# Editing a minibinder against Hsp20

The target is Hsp20, a heat-shock protein from Burkholderiaceae, possibly represented here by a single domain. The site combines hydrophobic side chains and exposed backbone on its strands and loops, with charged residues nearby.

Target sequence: MLLSDDELARLQSVAPFLRNEAHAALELEANYEVTMELESHLQPGLRIRAPDSSRTTAASDAPPYALDLFVGLPLNELRALSHADDATREAEIARFGARFSPRLLRAIARMAPHEIDLDAGVQSEAGTLSIMLEED

Starting binder sequence: PEEFMRKFREIISGVEDEDRKENAELWFKPFMYNIEDYAKTIPDEEELRRIAAEQIDQLTKIIANILGEVDEEKLRELFEEFVEEKIEERN

Backbone model:
């Protein structure tokens, strides 16, 4: 809904780059699940989840993740990237990635008062924690 | 849009955590842009209202999660007021 079928198709090759950039920028352990969610949300975004390895027989209603973070990405920037000329697309993706990493770090730093511990892979509050990536 | 951001700030003004309030404002702004875009691109008013209602539910949950105790009813009323204004502007 937010992005057309054509825009979504063109952004599929960007998703691995952004997932890798997030992993590197945040120094995430390999067991983290990082996914790009482009549909069915208020805003397209990057979901970052750490599994709850401390659970063996959790209550049936308990969430399966010890950390569940959703980082909203500016729709206008993603739409612009999806329209990049094929000849310049690789350079445009690299430029977006270079701007993305410091913005992601700042967004995470704002979440620190909300008791996120990326090294331990836990959060103190229940549910999905949502933050919006700042516009440039 | 500036008037709606001011009203939003008034509704959340009781929250002491400035970082959480800033995060909430960063979510409200793209909601307003998305509704403006939908008003231009979705001709069927019934579908526009259905999508807007879903957006309001999601935004309210996000804001409440970020800020904790907030007046969700006032937030929903503000978000609904914005949607109605954009629908009226196109008619």
């Amino acid at each position: 809904m937010l992005l057309s079928d054509d825009e979504l198709a063109r952004l599929q090759s960007v998703a691995p780059f952004l997932r890798n950039e997030a992993h590197a920028a945040l120094e995430l352990e390999a067991n983290y699940e990082v996914t790009m969610e482009l549909e069915s949300h208020l805003q397209p975004g990057l979901r970052i989840r750490a599994p709850d390895s401390s659970r063996t027989t959790a209550a049936s209603d308990a969430p399966p993740y010890a950390l569940d973070l959703f980082v909203g990405l500016p729709l206008n920037e993603l739409r612009a990237l999806s329209h990049a000329d094929d000849a310049t697309r690789e350079a445009e993706i690299a430029r977006f990635g270079a701007r993305f990493s410091p913005r992601l770090l700042r967004a995470i730093a704002r979440m620190a008062p909300h008791e996120i511990d990326l090294d331990a892979g836990v959060q103190s509050e229940a549910g999905t924690l949502s933050i919006m990536l700042e516009e440039d | 849009p500036e008037e709606f951001m001011r009203k939003f700030r008034e509704i959340i003004s009781g929250v002491e955590d400035e970082d959480r309030k800033e995060n909430a404002e960063l979510w409200f702004k793209p909601f307003m842009y998305n509704i403006e875009d939908y008003a231009k691109t979705i001709p069927d008013e019934e579908e526009l209202r259905r999508i807007a209602a879903e957006q309001i539910d999601q935004l309210t949950k996000i804001i409440a999660n970020i800020l904790g105790e907030v007046d969700e009813e006032k937030l929903r009323e503000l978000f609904e007021e914005f949607v109605e204004e954009k629908i009226e502007e196109r008619n």

Every structure and binding outcome described here is computed rather than measured.

The 91-residue binder docks through its second and third helices. Binder W27 sits among target L42, F70 and S130 to M132, while binder N23 and N34 hydrogen-bond to the backbones of target S130 and L42, respectively. Each variant is built on the best design so far, and its edits carry forward only where stated.

## The target's L42 loop and neighbouring strands

According to the prediction, the N23H, N34L, Q58Y, L59M variant binds far worse than the starting design. Binder N23, N34 and Q58 all hydrogen-bond to target backbone, so replacing them together plausibly removes anchors. No reliable pose emerges to show what the new side chains do.

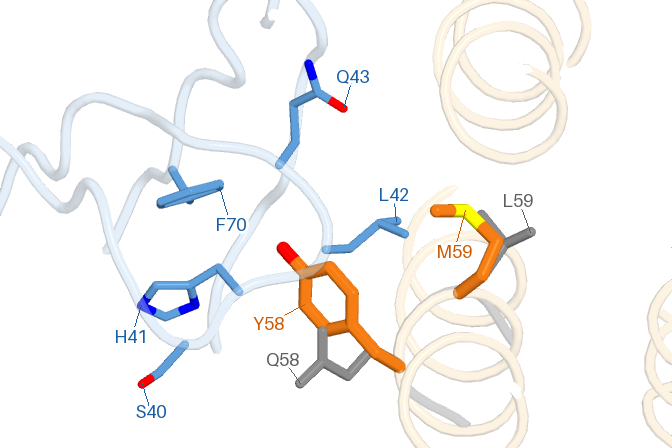
Q58Y and L59M overlaid on the earlier pose near target H41 and L42, with old side chains gray, new ones orange and target residues blue. Each close-up shows one of several predicted models, with close polar atoms joined by dashes; a bond that most other predictions lack is treated as absent in the text.

With the starting design as the baseline, F31W plus K40E raises predicted affinity, and both edits carry forward. Binder W31 grazes target L42, where F31 has no steady contact, and position 40 stays off the target. The larger ring may help, but contacts also shift elsewhere and neither edit is isolated.

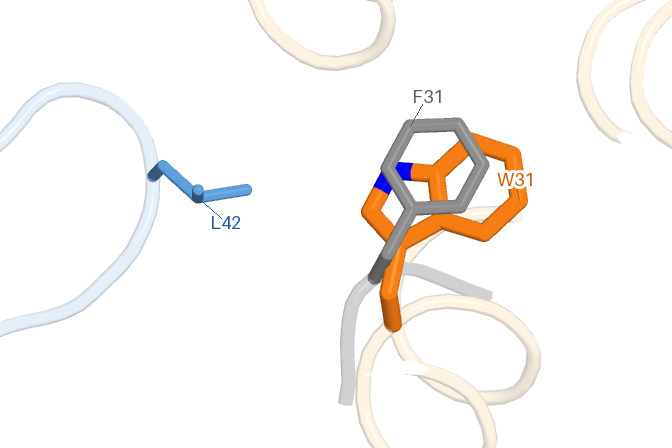
F31W beside target L42.

Variant Q58E, I62H is modelled as a much poorer binder than the best design so far. Binder position 58 stays against target L42. Binder I62 only brushes target L42 and S130, whereas H62 meets target F70 and hydrogen-bonds to S130, gains that do not explain the drop.

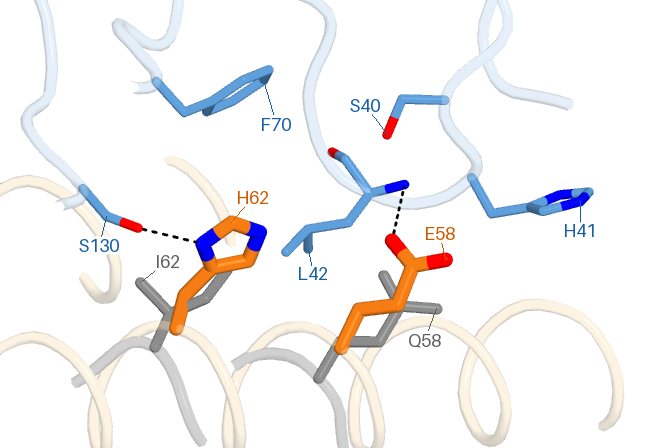
Q58E and I62H near target L42, F70 and S130.

For Q58E with I63V, predicted binding is about unchanged, so the best design so far stands. Binder E58 keeps the contact with target L42, and position 63 makes no steady contact either way. Q58E looks tolerable, which casts suspicion on I62H in the previous variant.

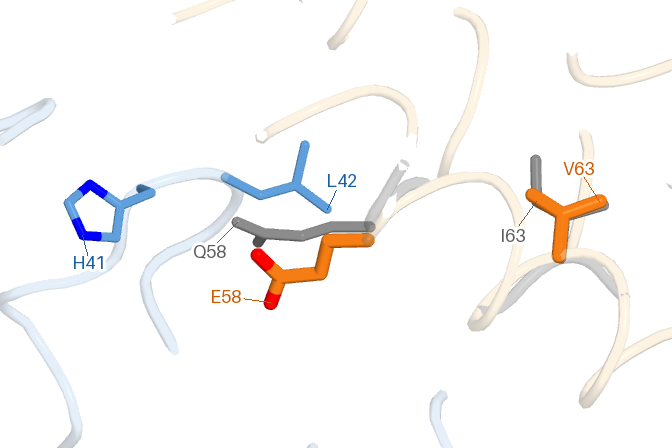
Q58E and I63V with target H41 and L42.

The predicted affinity conferred by Y33Q, D37E, Q55T and T60V far exceeds that of the best design so far, and all four carry forward. Binder E37, a methylene longer than aspartate, gains a salt bridge to target R79. Binder T55 trades glutamine's bond to the target H41 backbone for packing against that residue, and still touches L42. Binder W31 and N34 also engage target L42 more closely, while positions 33 and 60 remain out of contact. The salt bridge is an appealing explanation, but the gain belongs to the group.

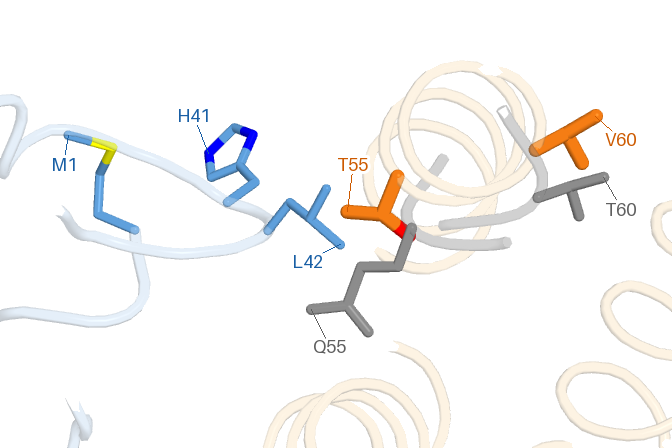
Q55T and T60V with target M1, H41 and L42.

On this new background, Q58E with I62H is predicted to bind worse than the best design so far. Binder H62 again reaches target F70 and S130, but binder N23 and N34 lose their backbone bonds to target S130 and L42. Accommodating histidine may disturb the fit elsewhere.

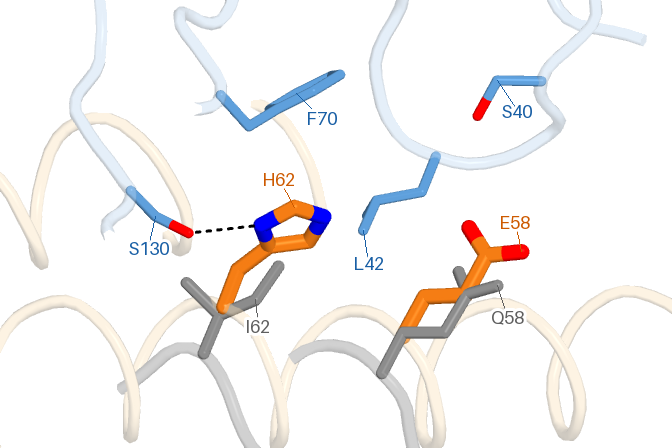
I62H and Q58E near target L42, F70 and S130.

## Helix 2 and the adjoining face of helix 3

Against the best design so far, E22D, N23V, L26Y and N65E sharply lower computed affinity. The shorter binder D22 loses the salt bridge to target R110, and valine's side chain cannot replace N23's bond to target S130. Binder Y26 still rests on target M132, and E65 gains a backbone bond to target L129, apparently too little compensation.

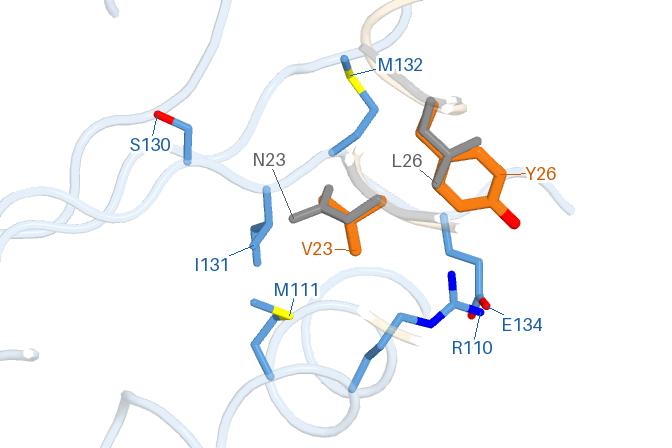
N23V and L26Y near target M111, S130 and M132.

Variant W31F, Q33D, E47K, E88R is predicted to be a far weaker binder than the best design so far. The smaller binder F31 only skims target L42. The other positions make no steady target contact, though their charge changes could matter indirectly.

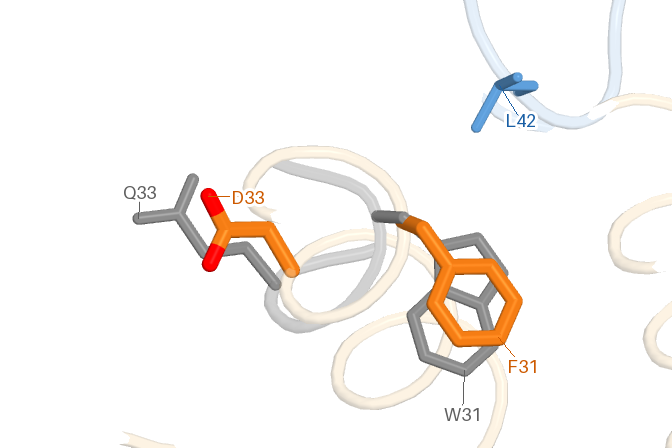
W31F and Q33D with target L42.

With P30R and I51V, modelled binding deteriorates relative to the best design so far. Binder P30 hardly reaches target Q43, whereas R30 lies against target P74 and M132 and pairs with E135. Binder V51 keeps touching target H41, but L59 loses target L42. That lost packing may outweigh the new salt bridge.

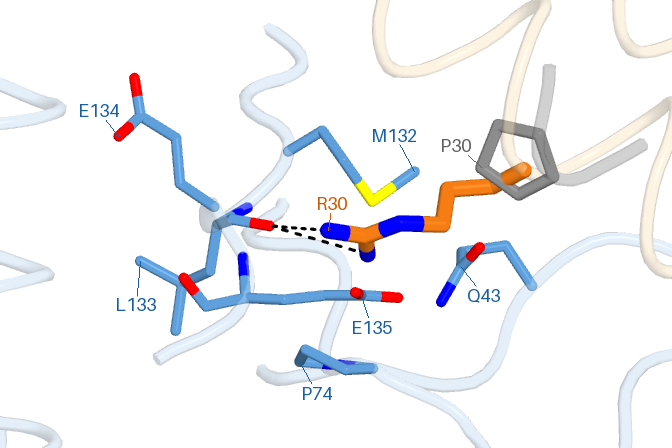
P30R among target Q43, P74, M132 and E135.

The expected affinity with E22T, Y38A, E54D and I62F falls far below that of the best design so far. With no dependable pose, only the old contacts offer clues. Threonine lacks binder E22's charge for target R110, alanine lacks Y38's ring and hydroxyl for target L2 and H41, and aspartate shortens E54's reach toward target H41.

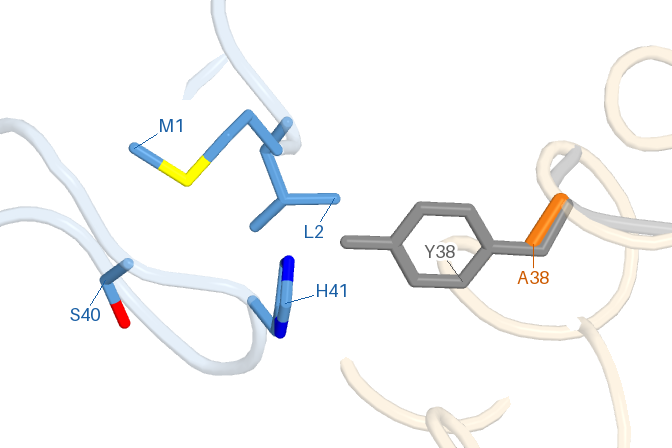
Y38A overlaid on the earlier pose near target L2 and H41.

According to the prediction, the W31F, I51V, I62F, G68P variant binds far worse than the best design so far. Binder F31 and V51 retain their partners, F62 settles against target L42, F70 and S130, and P68 has no steady contact. The contacts do not explain the loss, though proline could strain a binder loop that relies on glycine's flexibility.

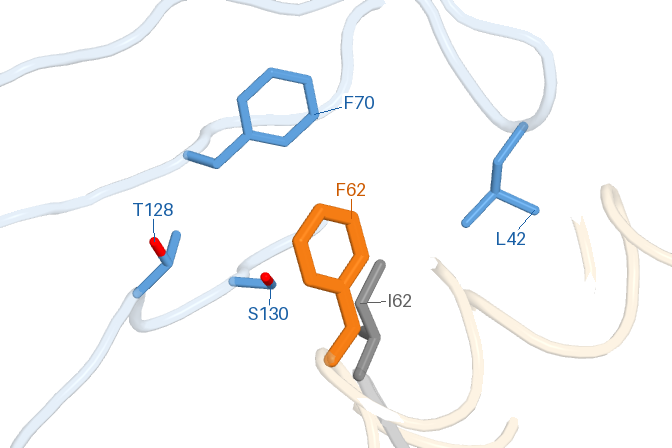
I62F beside target L42, F70 and S130.

Taking the best design so far as the baseline, N23H, L26F, Y38R and I62F greatly lower predicted affinity. The variant cannot be placed reliably. Binder N23 and Y38 grip target backbone at S130 and H41, so replacing both may loosen separate parts of the interface at once.

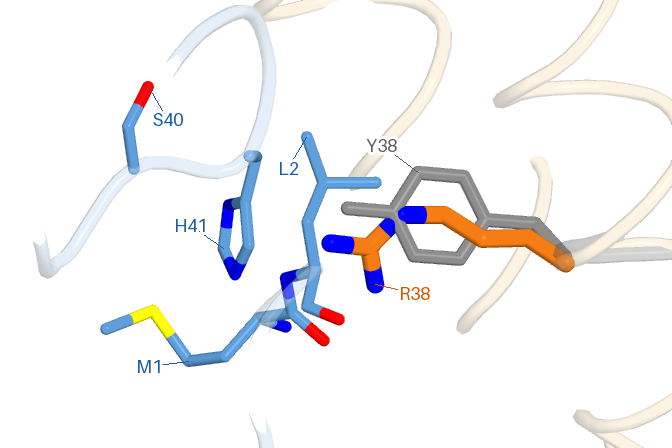
Y38R overlaid on the earlier pose near target L2 and H41.

Variant D19F, L26R, W27F, L59Y is modelled as severely weakened relative to the best design so far. Binder F19 swaps a salt bridge with target R110 for packing. Binder R26 leaves target M132 and pairs with E134, but sits near the like charge of R110. Binder F27 loses target F70, and Y59 moves from target L42 to Q43. The whole pose shifts, so blame is hard to assign.

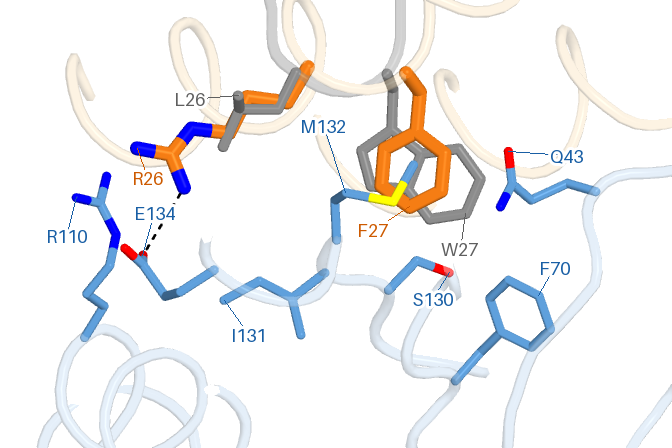
W27F and L26R near target F70, R110, M132 and E134.

## Around target F70, S130 and H41

For W31F with I62H, computed binding deteriorates steeply from the best design so far. Binder F31 still contacts target L42, and H62 engages target F70 and S130, so the contacts offer no clear cause.

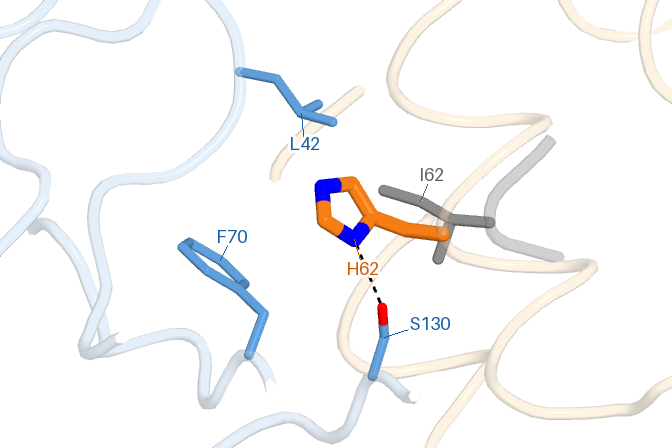
I62H beside target L42, F70 and S130.

The predicted affinity conferred by I62H and K86A trails that of the best design so far. Binder H62 makes the same contacts, position 86 has no steady ones, and binder E54 loses its hydrogen bond to target H41. The drop is smaller than with W31F as the partner edit, suggesting that tryptophan at 31 is useful.

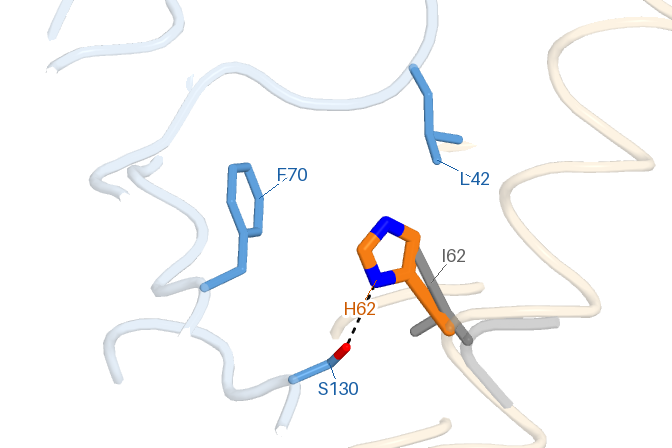
I62H with target L42, F70 and S130.

The Y38F, I62H variant is predicted to bind worse than the best design so far. Binder F38 packs against target L2 and H41 but has no hydroxyl for the H41 backbone, and binder N23 shifts its bond from target S130 to M132. Since every I62H variant loses ground, the hydroxyl's own value remains unclear.

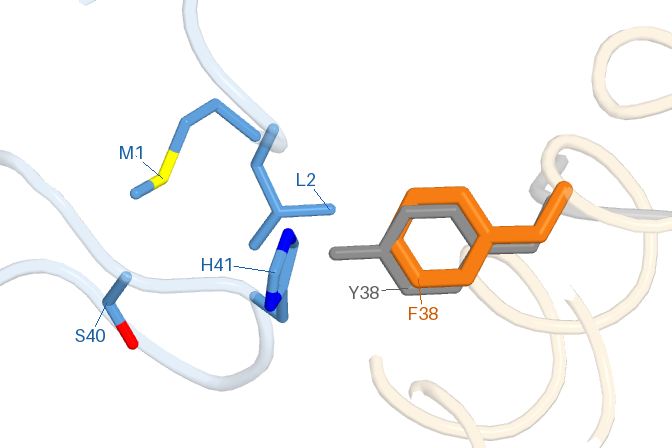
Y38F near target L2 and H41.

## The target's N-terminus and the L42 loop

Compared with the best design so far, R20L plus N34I lowers expected affinity by a wide margin. Binder L20 gives up a salt bridge with target E115 and only grazes M111. Binder I34 keeps touching target L2 but loses the bond to the L42 backbone. The pose shifts, suggesting that one or both polar contacts help hold it in register.

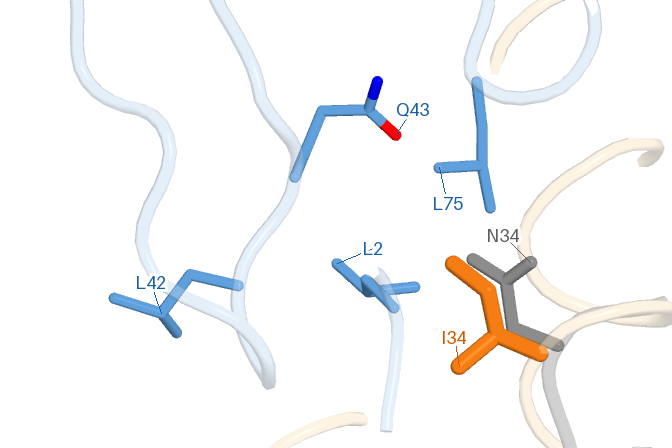
N34I among target L2, L42, Q43 and L75.

Variant Y38A, T55I, L59A, I66F is modelled as a far poorer binder than the best design so far. No trustworthy pose results. The alanines remove binder side chains that cover target L2 and L42, a plausible cause that cannot be separated from the other edits.

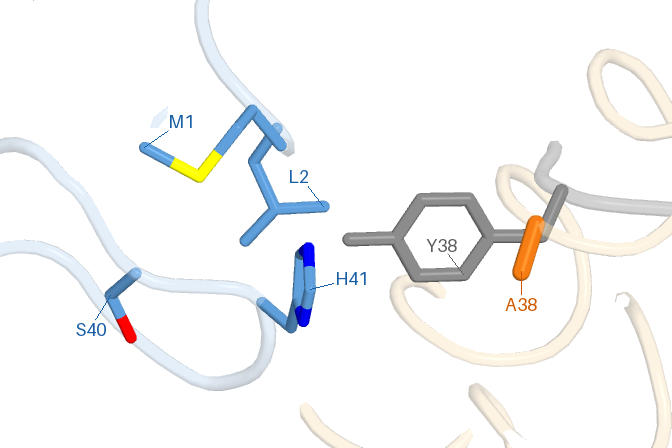
Y38A overlaid on the earlier pose beside target M1, L2 and H41.

## The whole interface

The overall best design carries F31W, Y33Q, D37E, K40E, Q55T and T60V. It is predicted to bind far better than the start, with a confidently modelled interface.

Final binder sequence: PEEFMRKFREIISGVEDEDRKENAELWFKPWMQNIEEYAETIPDEEELRRIAAETIDQLVKIIANILGEVDEEKLRELFEEFVEEKIEERN

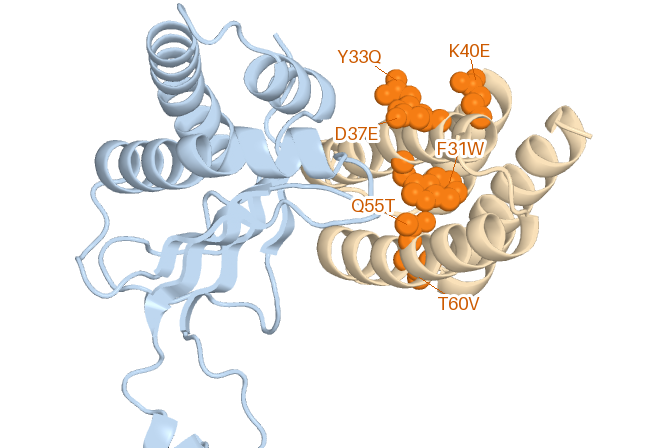
The final complex, with the target pale blue, the binder pale orange and side chains that differ from the start as orange spheres.

The predictions favor a hydrophobic centre: binder W27 against target F70 and S130 to M132, L26 on target M132, and W31 and L59 on target L42, with the compact T55 alongside. Around it, they favor side chains that hydrogen-bond to target backbone, namely asparagines at 23 and 34 and tyrosine at 38. At the rim, the best design matches charges, with binder D19 and E22 facing target R110, R20 facing target E115, and E37 facing target R79.

Because edits come in groups, these preferences are inferences. The predictions favor keeping the large contact residues and polar anchors, and avoiding hydrophobic replacements for the asparagines. They also argue against histidine or phenylalanine at binder position 62, where every such variant fares worse even when the ring adds contacts.